A tryptophan sits at the start of an exposed β-strand in the target, an ImmA/IrrE family metallo-endopeptidase from Bacillaceae. That strand and the helices and loops around it form the site for a minibinder of 92 residues. All structures here are computer models, and every effect on binding is predicted from them rather than measured.

Target sequence: MIDGKVFRVGGVDYSVELVPDLNRLHQLWGQVTYQDTNIQIEKGLSPSRINNVLIHELTHAIFNEAGFMEQDEDVINRVAAVLHSVLRDNDFGFVRDKEDE

Starting binder: MTFDTSSLPPRYRPLARQALAAVRENLAEVRRLLARSSDDGISVRVWQEGDRVVADAAVDHNVARLTFEIVDAPARRLRPVGPVKGVHQSRA

In silico complex, binder last:
């Protein structure tokens, strides 16, 4: 479902792709390349794990676009976990323009 | 700084010196992307990805990535493709 989706972070469009063999070849579940504004996630993961990895990589993208060059992985893990629940548990429709509905 | 070029195919292994030289020429940007003040603890891995050669200078989960095309004429060499890129990797 998220394959091919684009997420705008601070005015920058990050593309998401589900790729095979990211884990087999590189032992990775995900990676973000900032200059390419690209997020890759291992296709073989469960849907809930893919969503978890996506929010984690988007959290890195948020920090990058905010200008944080140094990103402590423990901080990102903690923020991403809470951010995921904020996104899941709330309706943010009220902050969008009507044409975006 | 450590170097691992063992993942390059034998036919391209002589190009490893050029990849490592490029990392050294770009150390200021590499350190900036890795948020490091020195090159201590940086590990560099060089491998072939498709038609290209990649050099990753890494600390923990953060990578400064250089990508090269292989040029065969007049002599076989590496030519940089784009700038040094910051990458975050989530290990399995």
């Amino acid at each position: 479902m998220i394959d091919g989706k684009v997420f705008r972070v601070g005015g920058v469009d990050y593309s998401v792709e589900l790729v095979p063999d990211l884990n087999r070849l590189h032992q990775l579940w995900g990676q973000v390349t900032y200059q390419d504004t690209n997020i890759q996630i291992e296709k073989g993961l469960s849907p809930s794990r893919i969503n978890n990895v996506l929010i984690h990589e988007l959290t890195h993208a948020i920090f990058n676009e905010a200008g944080f060059m140094e990103q402590d992985e423990d901080v990102i893990n903690r923020v991403a976990a809470v951010l995921h629940s904020v996104l899941r548990d709330n309706d943010f429709g009220f902050v969008r323009d009507k044409e975006d509905e | 700084m450590t170097f691992d070029t063992s993942s390059l195919p034998p036919r391209y292994r002589p190009l490893a010196r050029q990849a490592l030289a490029a990392v050294r020429e770009n150390l200021a940007e590499v350190r900036r992307l890795l948020a490091r003040s020195s090159d201590d603890g940086i590990s560099v891995r060089v491998w072939q990805e498709g038609d290209r050669v990649v050099a990753d200078a890494a600390v923990d989960h953060n990578v400064a990535r250089l990508t090269f095309e292989i040029v065969d004429a007049p002599a076989r060499r590496l030519r940089p493709v784009g700038p040094v890129k910051g990458v975050h990797q989530s290990r399995a």

The binder lays its last strand alongside the target's, with Gly86, His88, Ser90 and the adjoining Ala92 making backbone hydrogen bonds along the stretch from target Tyr34 to Gln27. At one end, binder Lys85 forms a salt bridge with target Asp36; at the other, binder Ala92 rests against the target's tryptophan, Trp29. Every change below is made in the binder, and each mutant is built on the running best and compared with it.

Scoring lysine 85 to threonine together with alanine 92 to leucine suggests far poorer binding. The mutant cannot be placed reliably on the target, so its contacts are unknown. Threonine lacks the charge needed for the salt bridge to target Asp36, and leucine adds bulk beside target Trp29, but either change could be responsible.

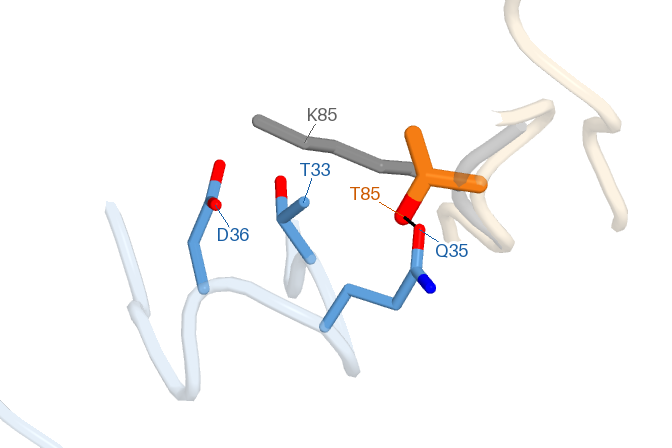
Lysine 85 to threonine, with the old side chain in gray, the new one in orange, and target Thr33, Gln35 and Asp36 in blue. Dashes in these pictures mark polar contacts in a single prediction; the discussion ignores those that don't recur across predictions.

Changing tryptophan 47 to tyrosine and glycine 86 to asparagine is predicted to make the binder stick much more tightly. Tyr47 packs against target His26, which the tryptophan only grazed. Asn86 keeps glycine's backbone bonds and adds a side chain that lies against target Tyr34. Nearby, binder His88 trades its hydrogen bonds to target His60 and Glu73 for bonding to Tyr34 and packing on Gln71, while binder His61 bonds to the backbone of that glutamine. The added packing plausibly helps, though the credit cannot be divided. Both changes are carried forward.

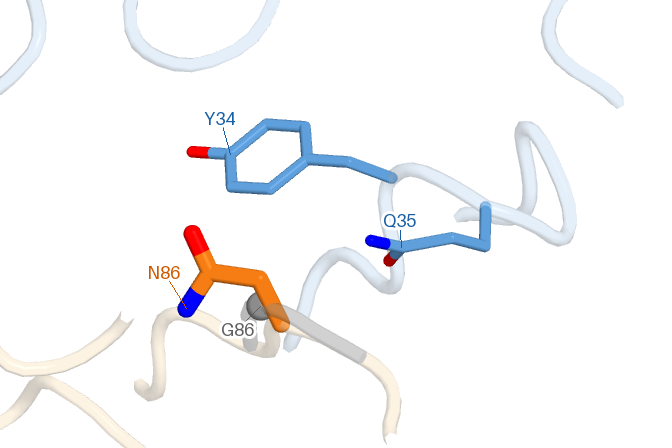
Glycine 86 to asparagine, beside target Tyr34 and Gln35.

Per the model, valine 46 to proline probably enhances recognition of the target. This position lies in the binder's second strand, and neither residue touches the target consistently, so the contacts do not explain the gain. Pro46 joins the running best.

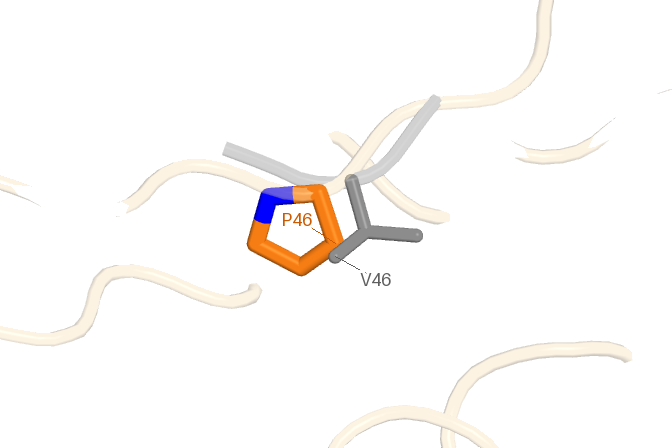
Valine 46 to proline, with no target residue near enough to be drawn.

With glutamine 89 to arginine and alanine 92 to glutamine included, the binder is expected to fall far short of the running best. Arg89 still touches target Leu28 but loses the packing and hydrogen bond to target Gln31. Gln92 stays against target Trp29 but gives up the backbone bond to target Gln27. Either loss could loosen the paired strands.

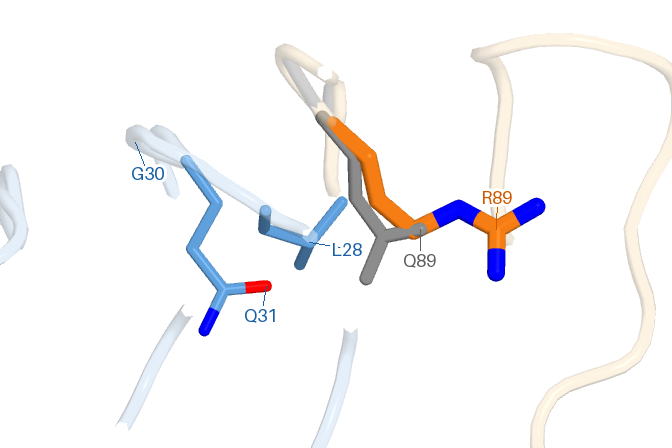
Glutamine 89 to arginine, near target Leu28, Gly30 and Gln31.

Alanine 92 to aspartate leaves predicted binding about as it is. At the binder's very end, Asp92 preserves alanine's contacts, adds a hydrogen bond to target Asn23, and packs against target Asn23 and Gln27. The extra contacts bring no clear benefit, perhaps because they merely replace aspartate's interactions with water. The running best keeps Ala92.

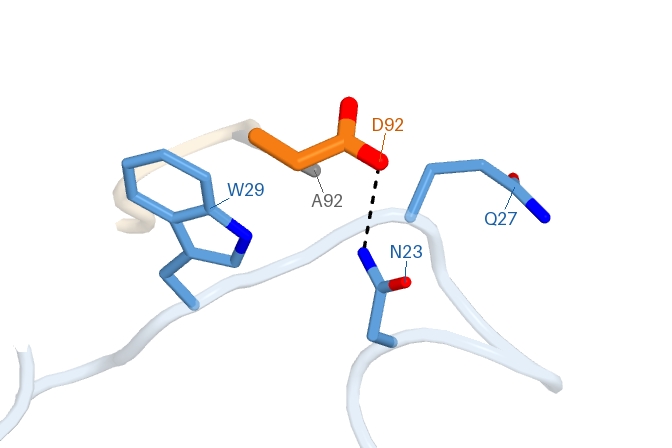
Alanine 92 to aspartate, with target Asn23, Gln27 and Trp29.

Alanine 35 to lysine, combined with asparagine 86 to methionine, seems to diminish computed affinity sharply. Lys35, in a binder loop, reaches target Met69 as well as Glu70, and Met86 reproduces asparagine's contacts with target Tyr34 and Gln35. Nothing in these contacts accounts for the drop, and it cannot be assigned to either change.

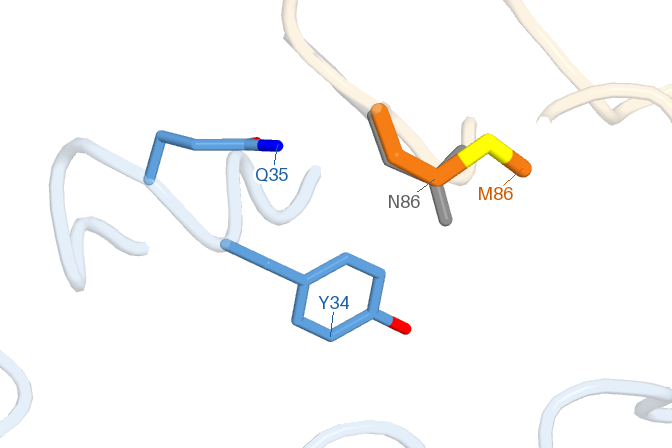
Asparagine 86 to methionine, beside target Tyr34 and Gln35.

Modelling histidine 88 to asparagine suggests much poorer binding. His88 sits midway along the pairing strand, where its backbone bonds to target Val32 and its ring lies among target Tyr34, His60 and Gln71, hydrogen bonding to the tyrosine. The mutant yields no trustworthy bound structure. Asparagine can also form hydrogen bonds, but it presumably lacks the reach and shape to stand in for the ring.

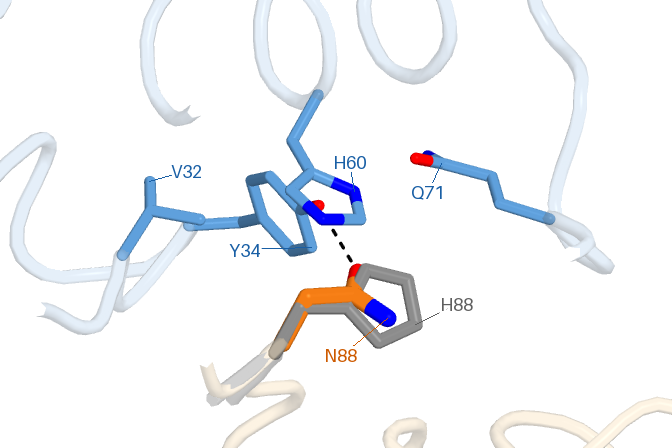
Histidine 88 to asparagine, among target Val32, Tyr34, His60 and Gln71.

Put simply, lysine 85 to leucine makes the modelled binder stick far less tightly. Leu85 still lies against target Thr33 and Gln35, but all contact with target Asp36 disappears, including the salt bridge. A new backbone hydrogen bond between binder Val84 and target Gln35 does not compensate. The positive charge appears to matter here, a reading that also fits the earlier mutant containing Thr85.

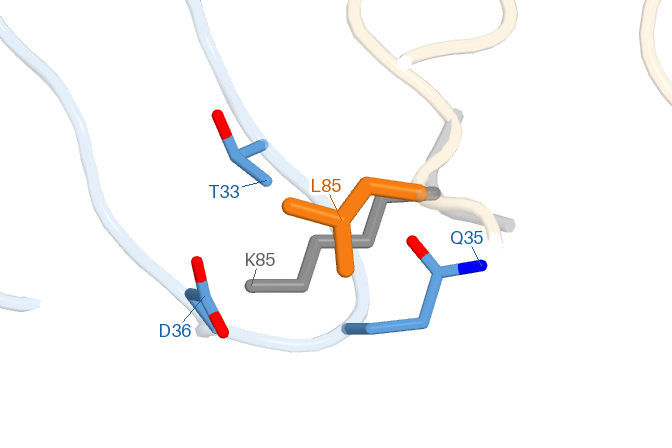
Lysine 85 to leucine, with target Thr33, Gln35 and Asp36.

According to the model, glutamate 49 to histidine with glutamine 89 to tryptophan probably impairs recognition severely. In the running best, Glu49 hydrogen bonds to target His26 and Gln89 to target Gln31. Both polar partners are replaced at once, and the mutant's position on the target is too uncertain to show which change does the damage.

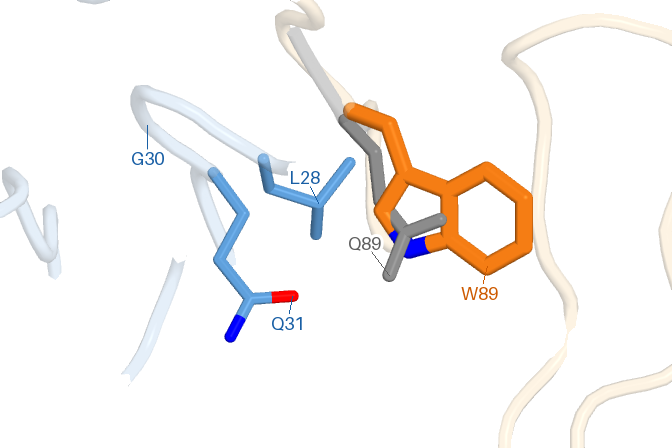
Glutamine 89 to tryptophan, near target Leu28, Gly30 and Gln31.

As long as it carries asparagine 86 to phenylalanine, the binder is predicted to underperform the running best. Phe86 retains the backbone bonds and the packing on target Tyr34, so no lost contact explains the result. Taken with the mutant containing Met86, it hints that a small polar side chain suits this spot better than a large hydrophobic one.

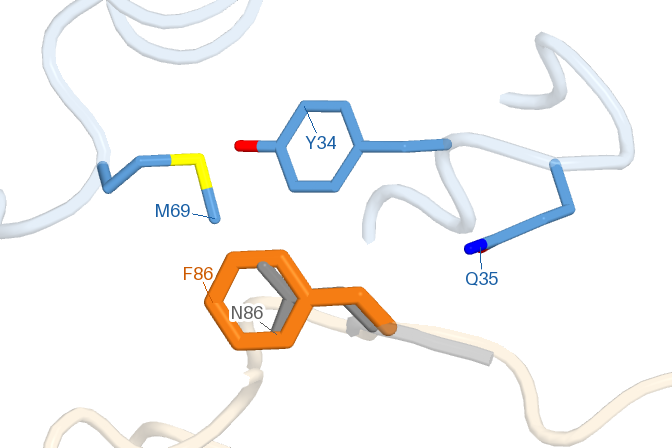
Asparagine 86 to phenylalanine, with target Tyr34, Gln35 and Met69.

Histidine 88 to valine and serine 90 to tryptophan together greatly weaken predicted binding. Val88 packs on target Val32, Tyr34 and His60, but no longer bonds to Tyr34 or reaches Gln71. Ser90 fits against target Gly30 and hydrogen bonds to target His56 and Glu57; Trp90 exchanges these contacts for packing on target Trp29, Asn52, Val53 and His56. The backbone pairing survives at both positions, which suggests that added hydrophobic surface is a poor substitute for the polar contacts, although neither change is isolated.

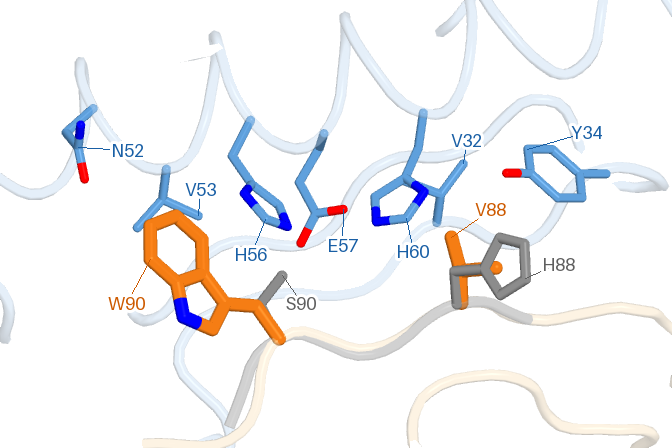
Serine 90 to tryptophan and histidine 88 to valine, among target Val32, Tyr34, Asn52, Val53, His56, Glu57 and His60.

Scoring glutamine 89 to arginine on its own points to far poorer binding. Once again, Arg89 keeps its contact with target Leu28 and loses target Gln31. This change is therefore enough for a large decline without any change at position 92. The longer, charged side chain apparently cannot meet Gln31 as the neutral amide does.

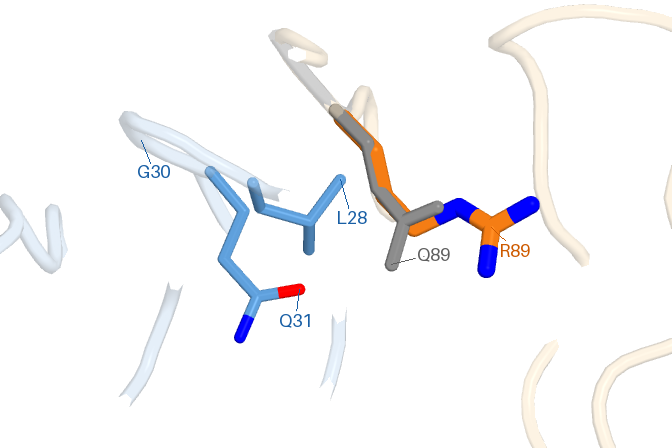
Glutamine 89 to arginine, shown with target Leu28, Gly30 and Gln31.

Serine 90 to alanine is expected to make the binder hold the target less tightly. Ala90 keeps the backbone bonds to target Trp29 and Gly30 and still fits against the glycine, but without a hydroxyl it cannot bond to target His56 and Glu57. These residues belong to the HExxH motif typical of zinc peptidases. Because so little else differs, the comparison argues that the hydroxyl itself contributes.

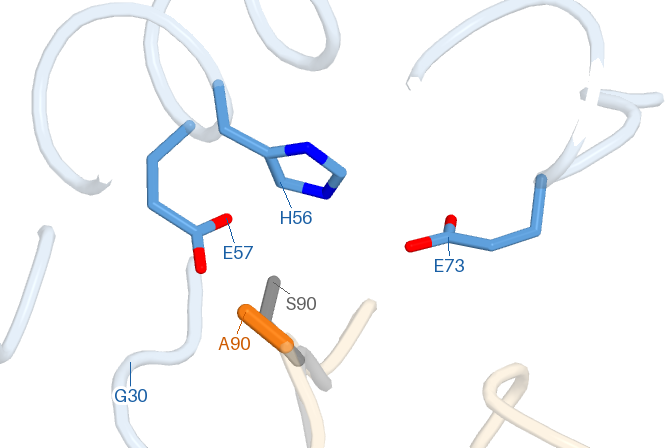
Serine 90 to alanine, near target Gly30, His56, Glu57 and Glu73.

In the model, alanine 35 to leucine probably improves recognition. Where alanine touches only target Glu70, Leu35 also reaches target Met69, and binder His88 regains its hydrogen bond to target His60. A branched hydrocarbon is a natural partner for methionine. Lys35 reached the same residues, so hydrophobic character may matter more than reach, but the accompanying Met86 clouds that comparison. Leu35 is carried forward.

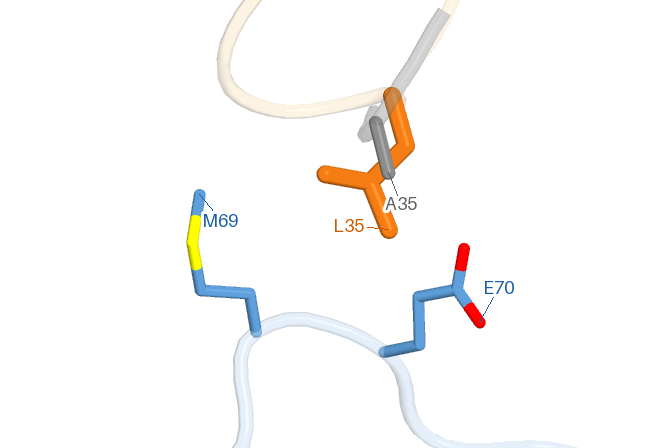
Alanine 35 to leucine, beside target Met69 and Glu70.

With arginine 91 to methionine included, the binder is predicted to track the running best closely. Both side chains only brush target Gln27, Leu28 and Trp29, which may be why removing the charge matters so little. Binder Ala92 gains packing on target Gln27 without evident benefit, and Arg91 stays.

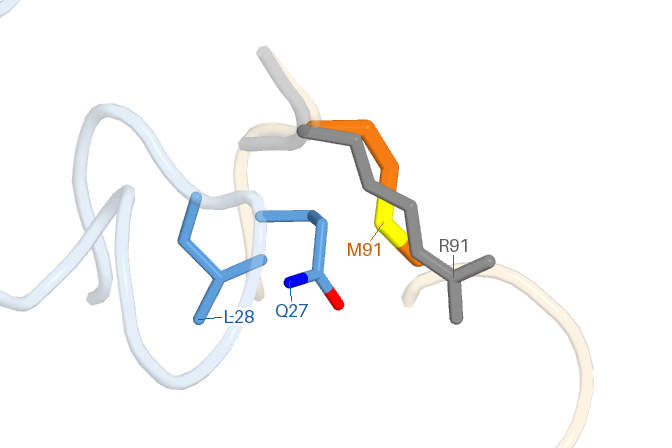
Arginine 91 to methionine, near target Gln27 and Leu28.

Tyrosine 47 to glutamine weakens computed binding. The tyrosine ring lies against target His26, whereas Gln47 makes only glancing contact, as the original tryptophan did. An aromatic ring of tyrosine's size seems to fit this histidine better than either a flexible amide or a larger ring system.

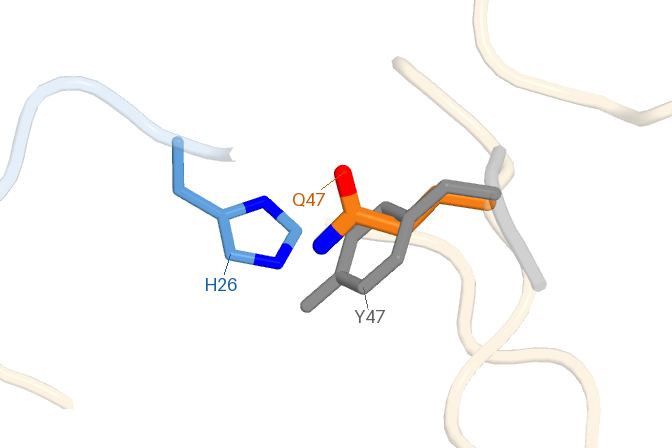
Tyrosine 47 to glutamine, beside target His26.

Histidine 88 to isoleucine appears to reduce predicted affinity greatly. Ile88 maintains the backbone bond to target Val32 and packs on target Tyr34 and His60, but it cannot hydrogen bond to either and loses contact with target Gln71. Together with the asparagine and valine mutants, this suggests that the position needs ring shape and polarity at once.

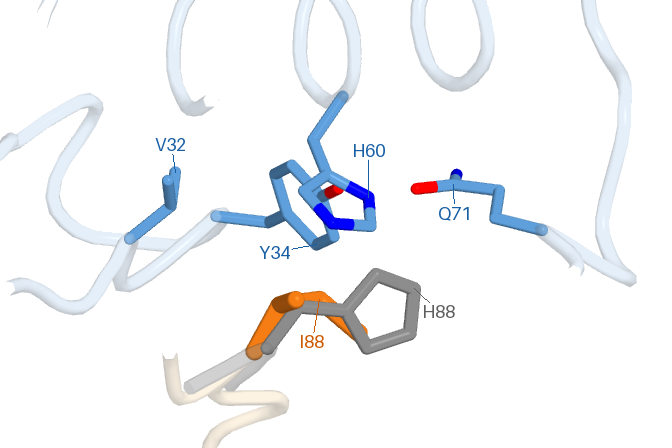
Histidine 88 to isoleucine, among target Val32, Tyr34, His60 and Gln71.

Modelling glutamine 89 to phenylalanine suggests far poorer binding. Phe89 packs against target Leu28 and Gln31 as glutamine does, but the hydrogen bond to Gln31 is gone. Arginine loses the same bond, and the mutant containing Trp89 also fares badly, so the pairing of the amides is the likely requirement.

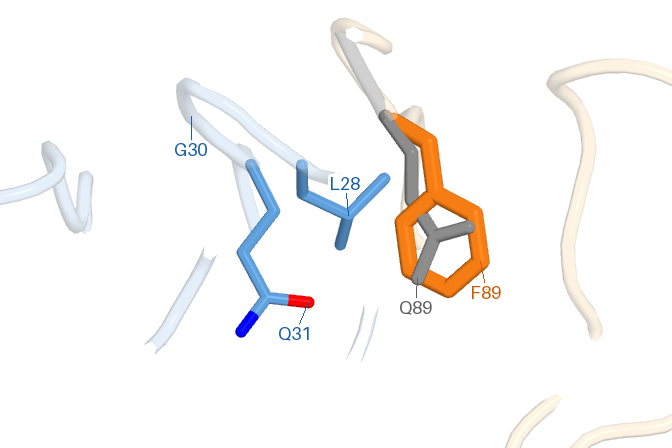
Glutamine 89 to phenylalanine, near target Leu28, Gly30 and Gln31.

The best design overall carries alanine 35 to leucine, valine 46 to proline, tryptophan 47 to tyrosine and glycine 86 to asparagine. It is predicted to bind far better than the starting binder, and its interface is modelled with confidence.

Final binder: MTFDTSSLPPRYRPLARQALAAVRENLAEVRRLLLRSSDDGISVRPYQEGDRVVADAAVDHNVARLTFEIVDAPARRLRPVGPVKNVHQSRA

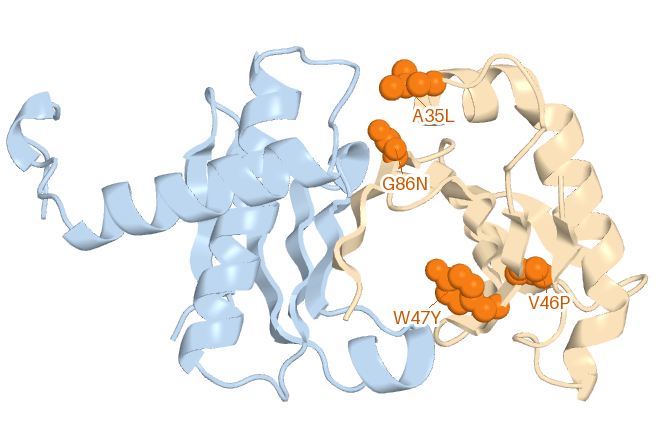
The whole final complex, with the target in pale blue, the binder in pale orange, and side chains that differ from the start as orange spheres.

For this target, the predictions favor a binder strand that pairs with the backbone from target Gln27 to Tyr34 and presents closely matched polar side chains. Binder position 85 needs a positive charge for target Asp36, position 88 a histidine ring for target Tyr34 and His60, position 89 a glutamine amide for target Gln31, and position 90 a small hydroxyl for target His56 and Glu57. Around this core, the models prefer asparagine at 86, tyrosine at 47 against target His26, leucine at 35 against target Met69, and, for reasons the contacts do not reveal, proline at 46. Binder positions 91 and 92 tolerate methionine and aspartate respectively. The changes to avoid are those that give up the strand's salt bridge or side-chain hydrogen bonds, or put a large hydrophobic residue at 86, since predicted binding falls even when the backbone pairing and much of the packing remain.